The binder covers a largely helical surface on a bacterial Rrf2 family transcriptional regulator. A short stretch near the target's N terminus and the helices near its C terminus together present a band of hydrophobic side chains, bordered by mostly acidic ones.

Target sequence: MSNSRFTVAVHAMTLMATFEDINPEKTPTSKEIARSVRTNPVVIRRILGDLRRAGLVTSQAGVKGGVRLTRSAGEITLCDVYRAVEKDVLLPLHNSPPNAVCPIGSVIGDVLSAIFIDAQNAMEARLAAVTIADVMRDTLEITEPRFVEMLQRYLQT

Starting minibinder, 89 residues: MLSKEEQIKFLSKFVDNSRKKHPELSDEELINFIVSQFYFMVWMIIDGYTPKEIRKLIEIFFDVLLKKTGEKSESLRELILSKRNKVLN

Predicted starting complex, target first:
Amino acid sequence: MSNSRFTVAVHAMTLMATFEDINPEKTPTSKEIARSVRTNPVVIRRILGDLRRAGLVTSQAGVKGGVRLTRSAGEITLCDVYRAVEKDVLLPLHNSPPNAVCPIGSVIGDVLSAIFIDAQNAMEARLAAVTIADVMRDTLEITEPRFVEMLQRYLQT
Amino acid sequence: MLSKEEQIKFLSKFVDNSRKKHPELSDEELINFIVSQFYFMVWMIIDGYTPKEIRKLIEIFFDVLLKKTGEKSESLRELILSKRNKVLN
Repeated sequence: MSNSRFTVAVHAMTLMATFEDINPEKTPTSKEIARSVRTNPVVIRRILGDLRRAGLVTSQAGVKGGVRLTRSAGEITLCDVYRAVEKDVLLPLHNSPPNAVCPIGSVIGDVLSAIFIDAQNAMEARLAAVTIADVMRDTLEITEPRFVEMLQRYLQT
Repeated sequence: MLSKEEQIKFLSKFVDNSRKKHPELSDEELINFIVSQFYFMVWMIIDGYTPKEIRKLIEIFFDVLLKKTGEKSESLRELILSKRNKVLN
């Protein structure tokens, strides 16, 4: 199965946040994002379009161009990103209406709808508690020993 | 690659911006985070530079970091020196 749109969007925005902290004048291009995700740049540009329409990212003018967050990484929640790129409900109901003559079929959609809405709200509340800045810090902290090892090998004379 | 003076200016700005953007972090947490971000930056550019050039950049970074944060306490200085020695030695 391909990468989720949500996962790719968070990955892309984490790169944007990292670039911004390092050098505000330099932004990742869709090609650089696609390389990090290991996916087609067309997929990245489509997801960036959704993020732009939601007001979460903007194109950066300049020599190479690129994409930047519109707000601080600490002000953008995973819920904001989820809503920008995931259009379908988490738990859809039946594809076709159930048998209206069946006592169960006639009402089970209403019963499940209430339950599924509550699950959706719980998931979104949890995503709202996590920011892009949180993801960036956790990701970089976990990967540091690997960077040190790589640098040690590269610096051997 | 940028001149030594340009590298110092760039890395000083990077450290200053990181301190401002993450007010919730302790000094120790901030140092860990800044070093991790710096290593990611090095990873992005490493193929374009020689080991000697990368070593010099790392040395400049840690000198900047020591000047900006290591003078606050001996424990912070020792943390920064420990990280420097791990990658350079």

The band runs from target F19 and I22 past L140 and F147 to L151 and Y154, with E20, D21, R137 and E144 supplying charge. None of these binders has been made or tested, so all structures and binding effects are predictions. Each trial applies several swaps to the parent sequence, meaning the best design so far.

## Trial 1: F14R+S36T+M41R+K86A

F14R+S36T+M41R+K86A is expected to weaken binding. Binder F14 and M41 both rest against target I22, and their replacements still reach it, but now bring positive charges to a hydrophobic side chain, a plausible cost. Binder T36 gains target F147 while giving up serine's hydrogen bond to E144, and binder A86 loses lysine's contact with target V148. The swaps are dropped.

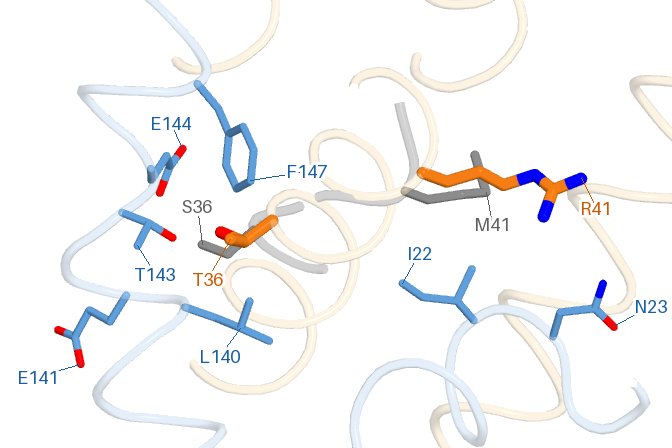
S36T and M41R near target I22, L140, E144 and F147, with old side chains gray, new ones orange and target residues blue. These views use one predicted model apiece and draw its polar contacts as dashes; the description keeps to bonds found in a majority of the models.

## Trial 2: L25R+Y49Q

The L25R+Y49Q variant's affinity is estimated to be close to that of the parent sequence, which stays in place. Binder residue 49 bonds to target Y154 through the backbone, so glutamine can serve as tyrosine does. Binder R25 still lies against target R137 despite their like charges, while binder E24 loses its salt bridge to that arginine. This loop appears fairly tolerant.

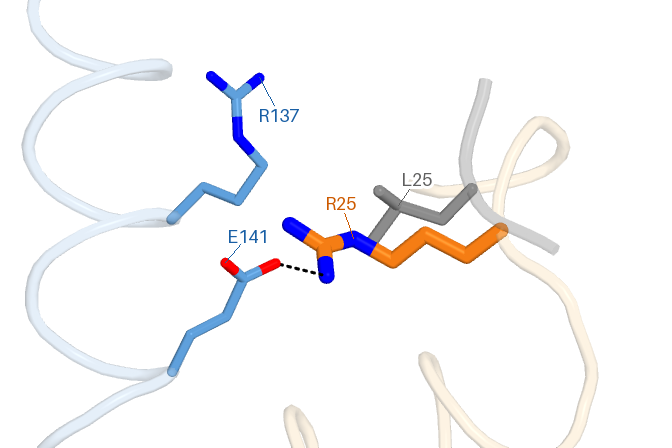
L25R beside target R137 and E141.

## Trial 3: Q37K+W43Y

Variant Q37K+W43Y behaves in the prediction much like the parent sequence and is not kept. Binder K37 replaces glutamine's hydrogen bond to target D21 with a salt bridge and reaches L140, though the bridge from binder E24 to target R137 disappears. Binder Y43 covers target F147 and M150 as tryptophan does, suggesting that a smaller ring suffices.

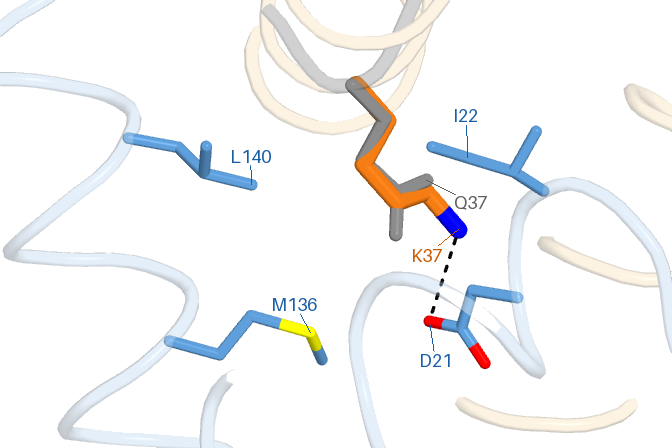
Q37K among target D21, I22, M136 and L140.

## Trial 4: F14M+N17K+N32L+V87L

F14M+N17K+N32L+V87L makes predicted binding weaker and is discarded. The ring of binder F14 lies across target D21 and I22, whereas methionine only grazes D21. That loss may outweigh the gain at binder L87, which adds target V148 to valine's contact with L151. Binder positions 17 and 32 make little contact in either version.

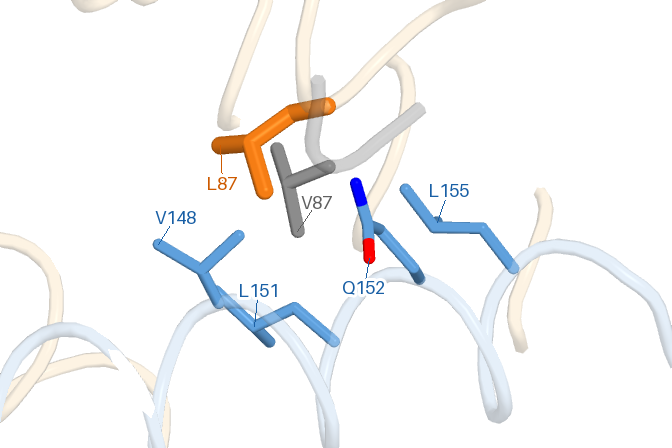
V87L beside target V148, L151, Q152 and L155.

## Trial 5: E24L+F40H

E24L+F40H is expected to reduce affinity, so the parent sequence stands. Binder F40 nestles among target T18, F19, L140 and F147, where the two parts of the surface meet. Histidine is smaller and more polar, loses F19, and probably suits this pocket less well. E24L also removes a salt bridge to target R137, so the cost may be shared.

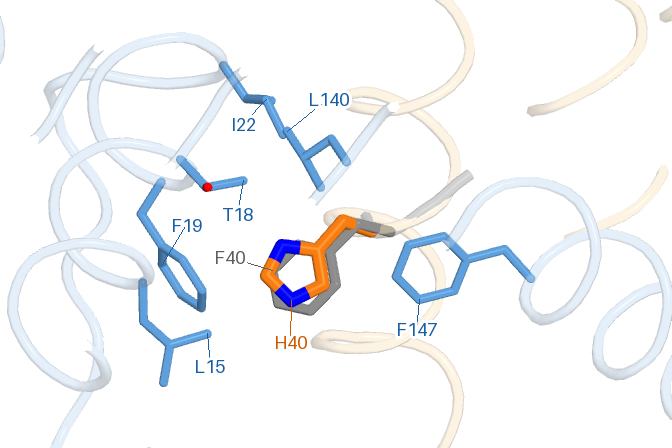
F40H surrounded by target T18, F19, L140 and F147.

## Trial 6: W43I+K83M

The estimated affinity of W43I+K83M is about level with that of the parent sequence, and neither swap is retained. Binder I43 keeps target F147 and M150 and adds L151, so an aliphatic side chain can reach this patch. Target E144 loses its salt bridge to binder K83 and its hydrogen bond to binder S36, suggesting that neither is essential.

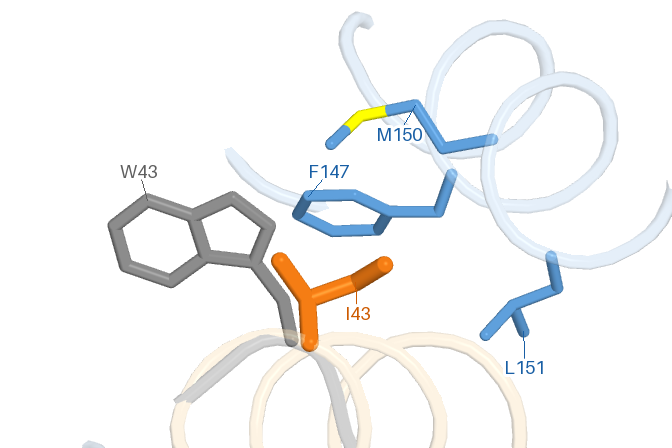
W43I against target F147, M150 and L151.

## Trial 7: F10M+Q37D+I46L+K86S

Variant F10M+Q37D+I46L+K86S is modelled as a compromised binder and is set aside. Binder D37 puts a negative charge beside target D21 where glutamine offers a hydrogen bond, making repulsion likely. Binder M10 also loses phenylalanine's hold on target I22 and N23, and binder S86 lacks the contact with target V148. Binder L46 preserves isoleucine's contacts.

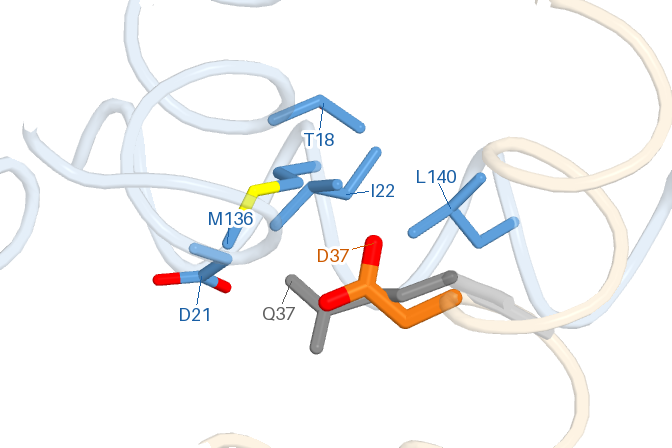
Q37D near target D21, I22 and L140.

## Trial 8: S36D+M41L

S36D+M41L makes computed binding far weaker and is rejected. The variant cannot be placed reliably on the target, so its contacts are unknown. In the parent sequence, binder S36 touches target L140 and hydrogen-bonds to E144, while binder M41 meets target I22. Aspartate could repel E144, although an effect of the branched leucine cannot be excluded.

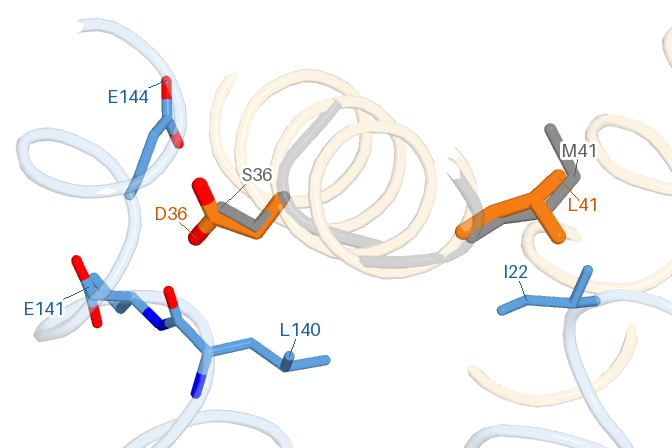
S36D and M41L laid onto the parent sequence's pose, near target I22, L140 and E144.

## Trial 9: F33L+S36P+Q37N+W43Y

F33L+S36P+Q37N+W43Y is expected to improve binding, and this variant becomes the parent sequence. Binder P36 sits against target L140 and E144 without serine's hydrogen bond, and binder N37 leaves target D21 for I22 and L140. Binder L33 keeps target M136 and R137 but releases L140, while binder Y43 preserves tryptophan's contacts. Compact side chains may let the binder's second helix seat better, but no single swap can be credited.

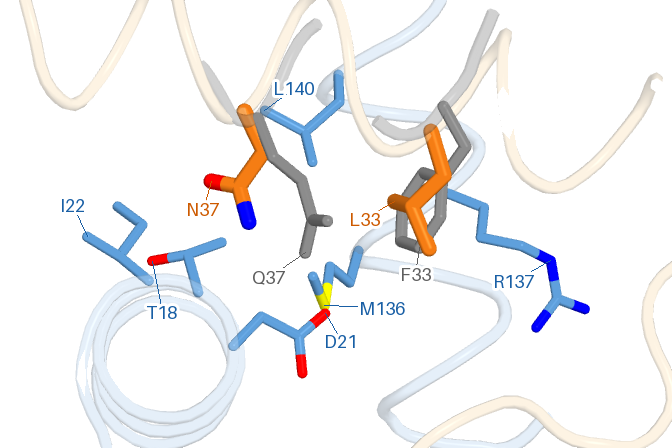
Q37N and F33L among target D21, I22, M136, R137 and L140.

## Trial 10: F10R+V42T

The F10R+V42T variant's affinity is estimated to be lower than that of the new parent sequence, so both swaps are dropped. Binder F10 leans on target N23, whereas arginine finds no lasting partner. Binder residue 42 only brushes target L151 as either valine or threonine, which makes the missing ring the likelier cause.

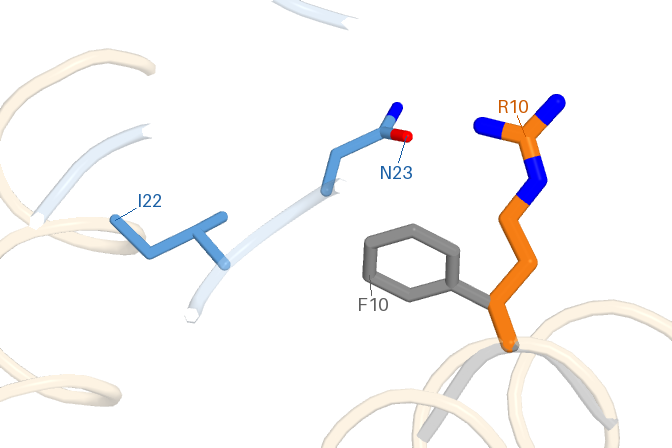
F10R beside target I22 and N23.

## Trial 11: F10I+N17E+E24Q+Y39H

Variant F10I+N17E+E24Q+Y39H behaves in the prediction as a severely compromised binder and goes no further. With no trustworthy bound structure, only the old contacts offer clues. Binder Y39 spans target E144, F147, V148 and L151, a surface histidine may cover poorly. Binder N17 hydrogen-bonds to the backbone of target E20 and D21, where glutamate would face two acids. The ring of binder F10 is gone too.

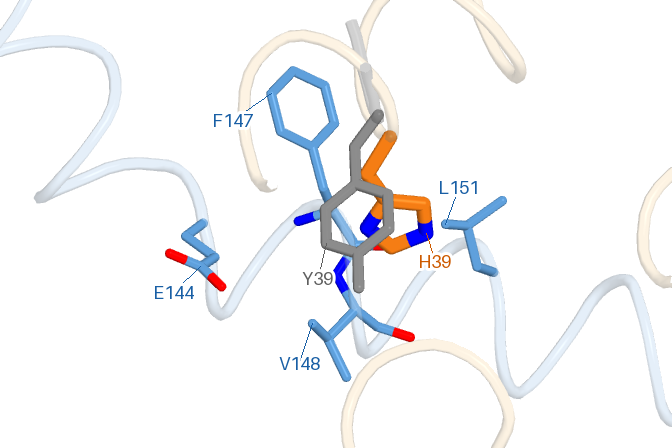
Y39H laid onto the parent sequence's pose, with target E144, F147, V148 and L151.

## Trial 12: K21A+L33M+Y43F+R55K

K21A+L33M+Y43F+R55K makes little difference to predicted binding, and the parent sequence remains. Binder A21 gives up the salt bridge to target E20, and binder M33 keeps target R137 but not M136. Binder F43 adds target L151, possibly offsetting these losses, and tyrosine's hydroxyl seems dispensable. Binder residue 55 stays at the fringe, near target L155.

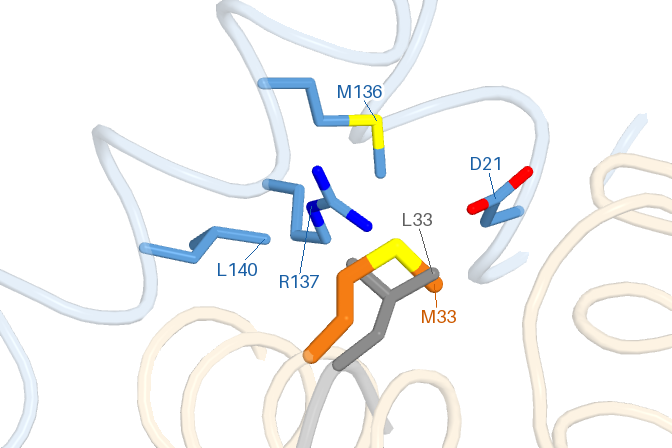
L33M near target M136, R137 and L140.

## Trial 13: F10N+F14R+P36Y+Y43L

F10N+F14R+P36Y+Y43L is expected to weaken binding greatly and is discarded. The binder's first helix loses its aromatic contacts with target D21, I22 and N23, and R14 offers only a hydrogen bond to the target backbone at I22. Binder Y36 keeps target L140 but loses E144, and may be too bulky for this site. Binder L43 still covers target F147 and M150, so it seems less likely to be responsible.

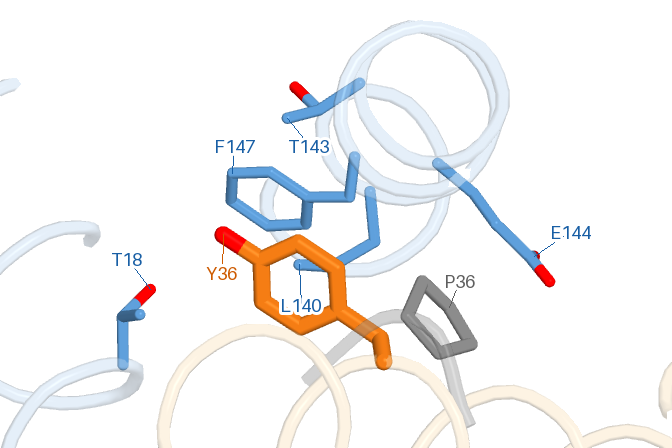
P36Y among target L140, T143, E144 and F147.

## Trial 14: L33N+N37R

The estimated affinity of L33N+N37R falls below that of the parent sequence, which is kept. Polar N33 in the binder loses leucine's contacts with target M136 and R137. Binder R37 gains a salt bridge to target D21, but binder F10 and F14 slip from target N23 and D21, respectively. The added charge pairing apparently does not repay the lost packing.

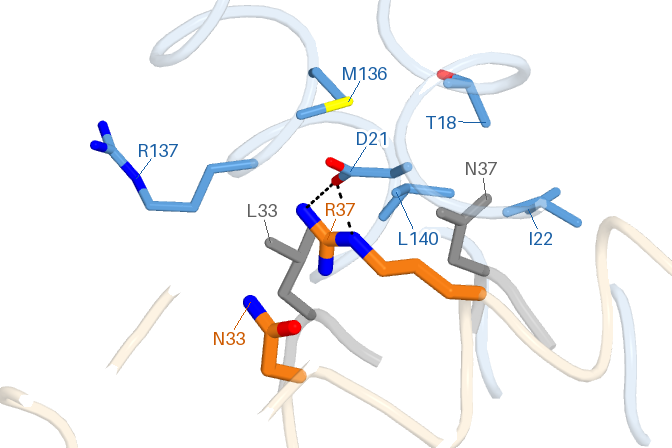
N37R and L33N near target D21, M136, R137 and L140.

## Trial 15: N17Q+H22Q+E24Y+M44L

Variant N17Q+H22Q+E24Y+M44L is modelled as a poorer binder and is not carried forward. Binder N17 hydrogen-bonds to the target backbone at E20 and D21, and binder H22 to target D21, but neither glutamine holds a stable contact. These bonds probably depend on side-chain length and shape as well as polarity. Binder Y24 finds no partner, while L44 retains methionine's contact with target F19.

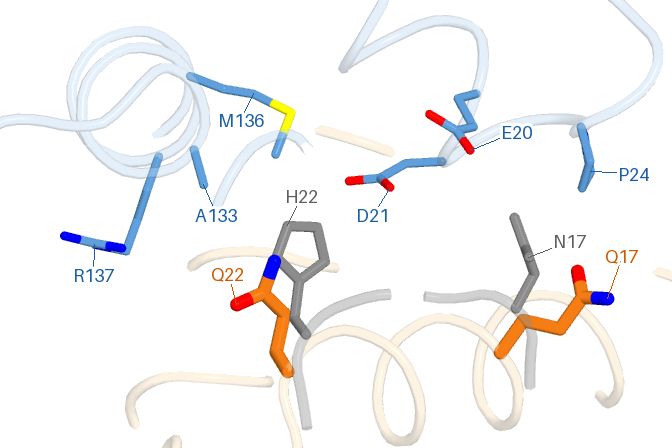
H22Q and N17Q near target E20, D21 and M136.

## Trial 16: K21N+N37A

K21N+N37A makes predicted binding stronger, and both swaps are kept. Binder N21 trades lysine's salt bridge to target E20 for hydrogen bonds to that residue's backbone and to D21. Binder A37 only skims target I22 and L140. Nearby, binder N17 settles against target D21, binder S18 hydrogen-bonds to it, and binder H22 reaches target M136. The shorter side chains may let this region fit more closely, though their separate effects are unresolved.

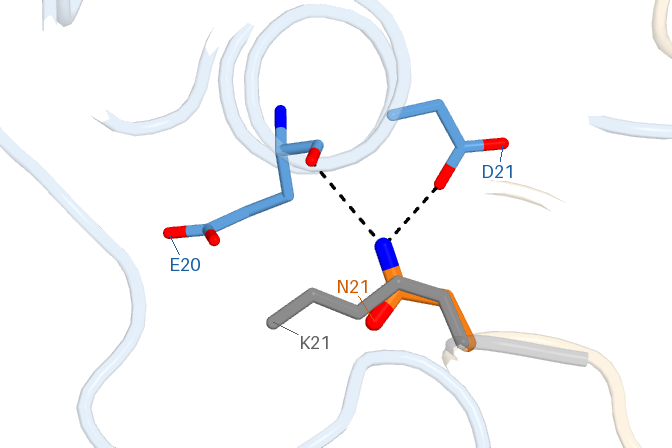
K21N beside target E20 and D21.

## What the target wants from a binder

The best design carries K21N+F33L+S36P+Q37A+W43Y. It is predicted to bind far better than the starting design, with a confidently modelled interface.

Final sequence: MLSKEEQIKFLSKFVDNSRKNHPELSDEELINLIVPAFYFMVYMIIDGYTPKEIRKLIEIFFDVLLKKTGEKSESLRELILSKRNKVLN

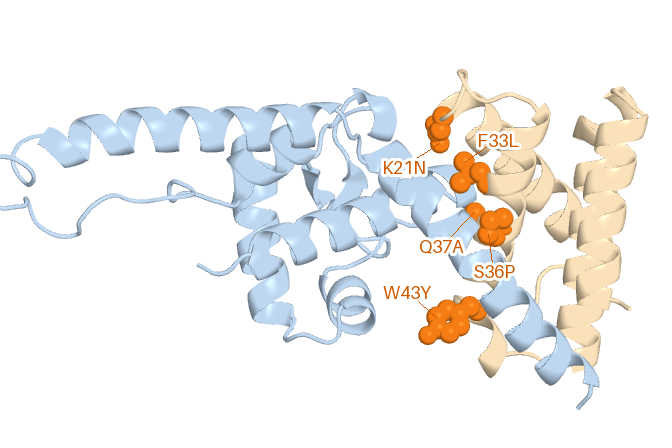
The final complex, with the target pale blue, the binder pale orange and side chains that differ from the start as orange spheres.

The predictions favor a hydrophobic face on the binder's second helix, with aromatic Y39 and F40 around target F147 and a nonpolar residue at binder position 33. Position 43 appears to accept several hydrophobic shapes. Compact residues are favored at 36 and 37, with proline and alanine in the best combination. Binder I46, P51, I54, I58 and V87 extend the interface over target L151, Y154 and L155, although their preferences are little explored.

At the other end, the predictions favor binder F10 and F14 over target I22, and hydrogen bonds from binder N17, S18, N21 and H22 around target D21. They disfavor acids facing target E20, D21 or E144, a bulky ring at binder position 36, and polar replacements at 33, 39 or 40, and they show no clear reward for extra salt bridges. Because every trial combines swaps, each of these preferences remains an inference.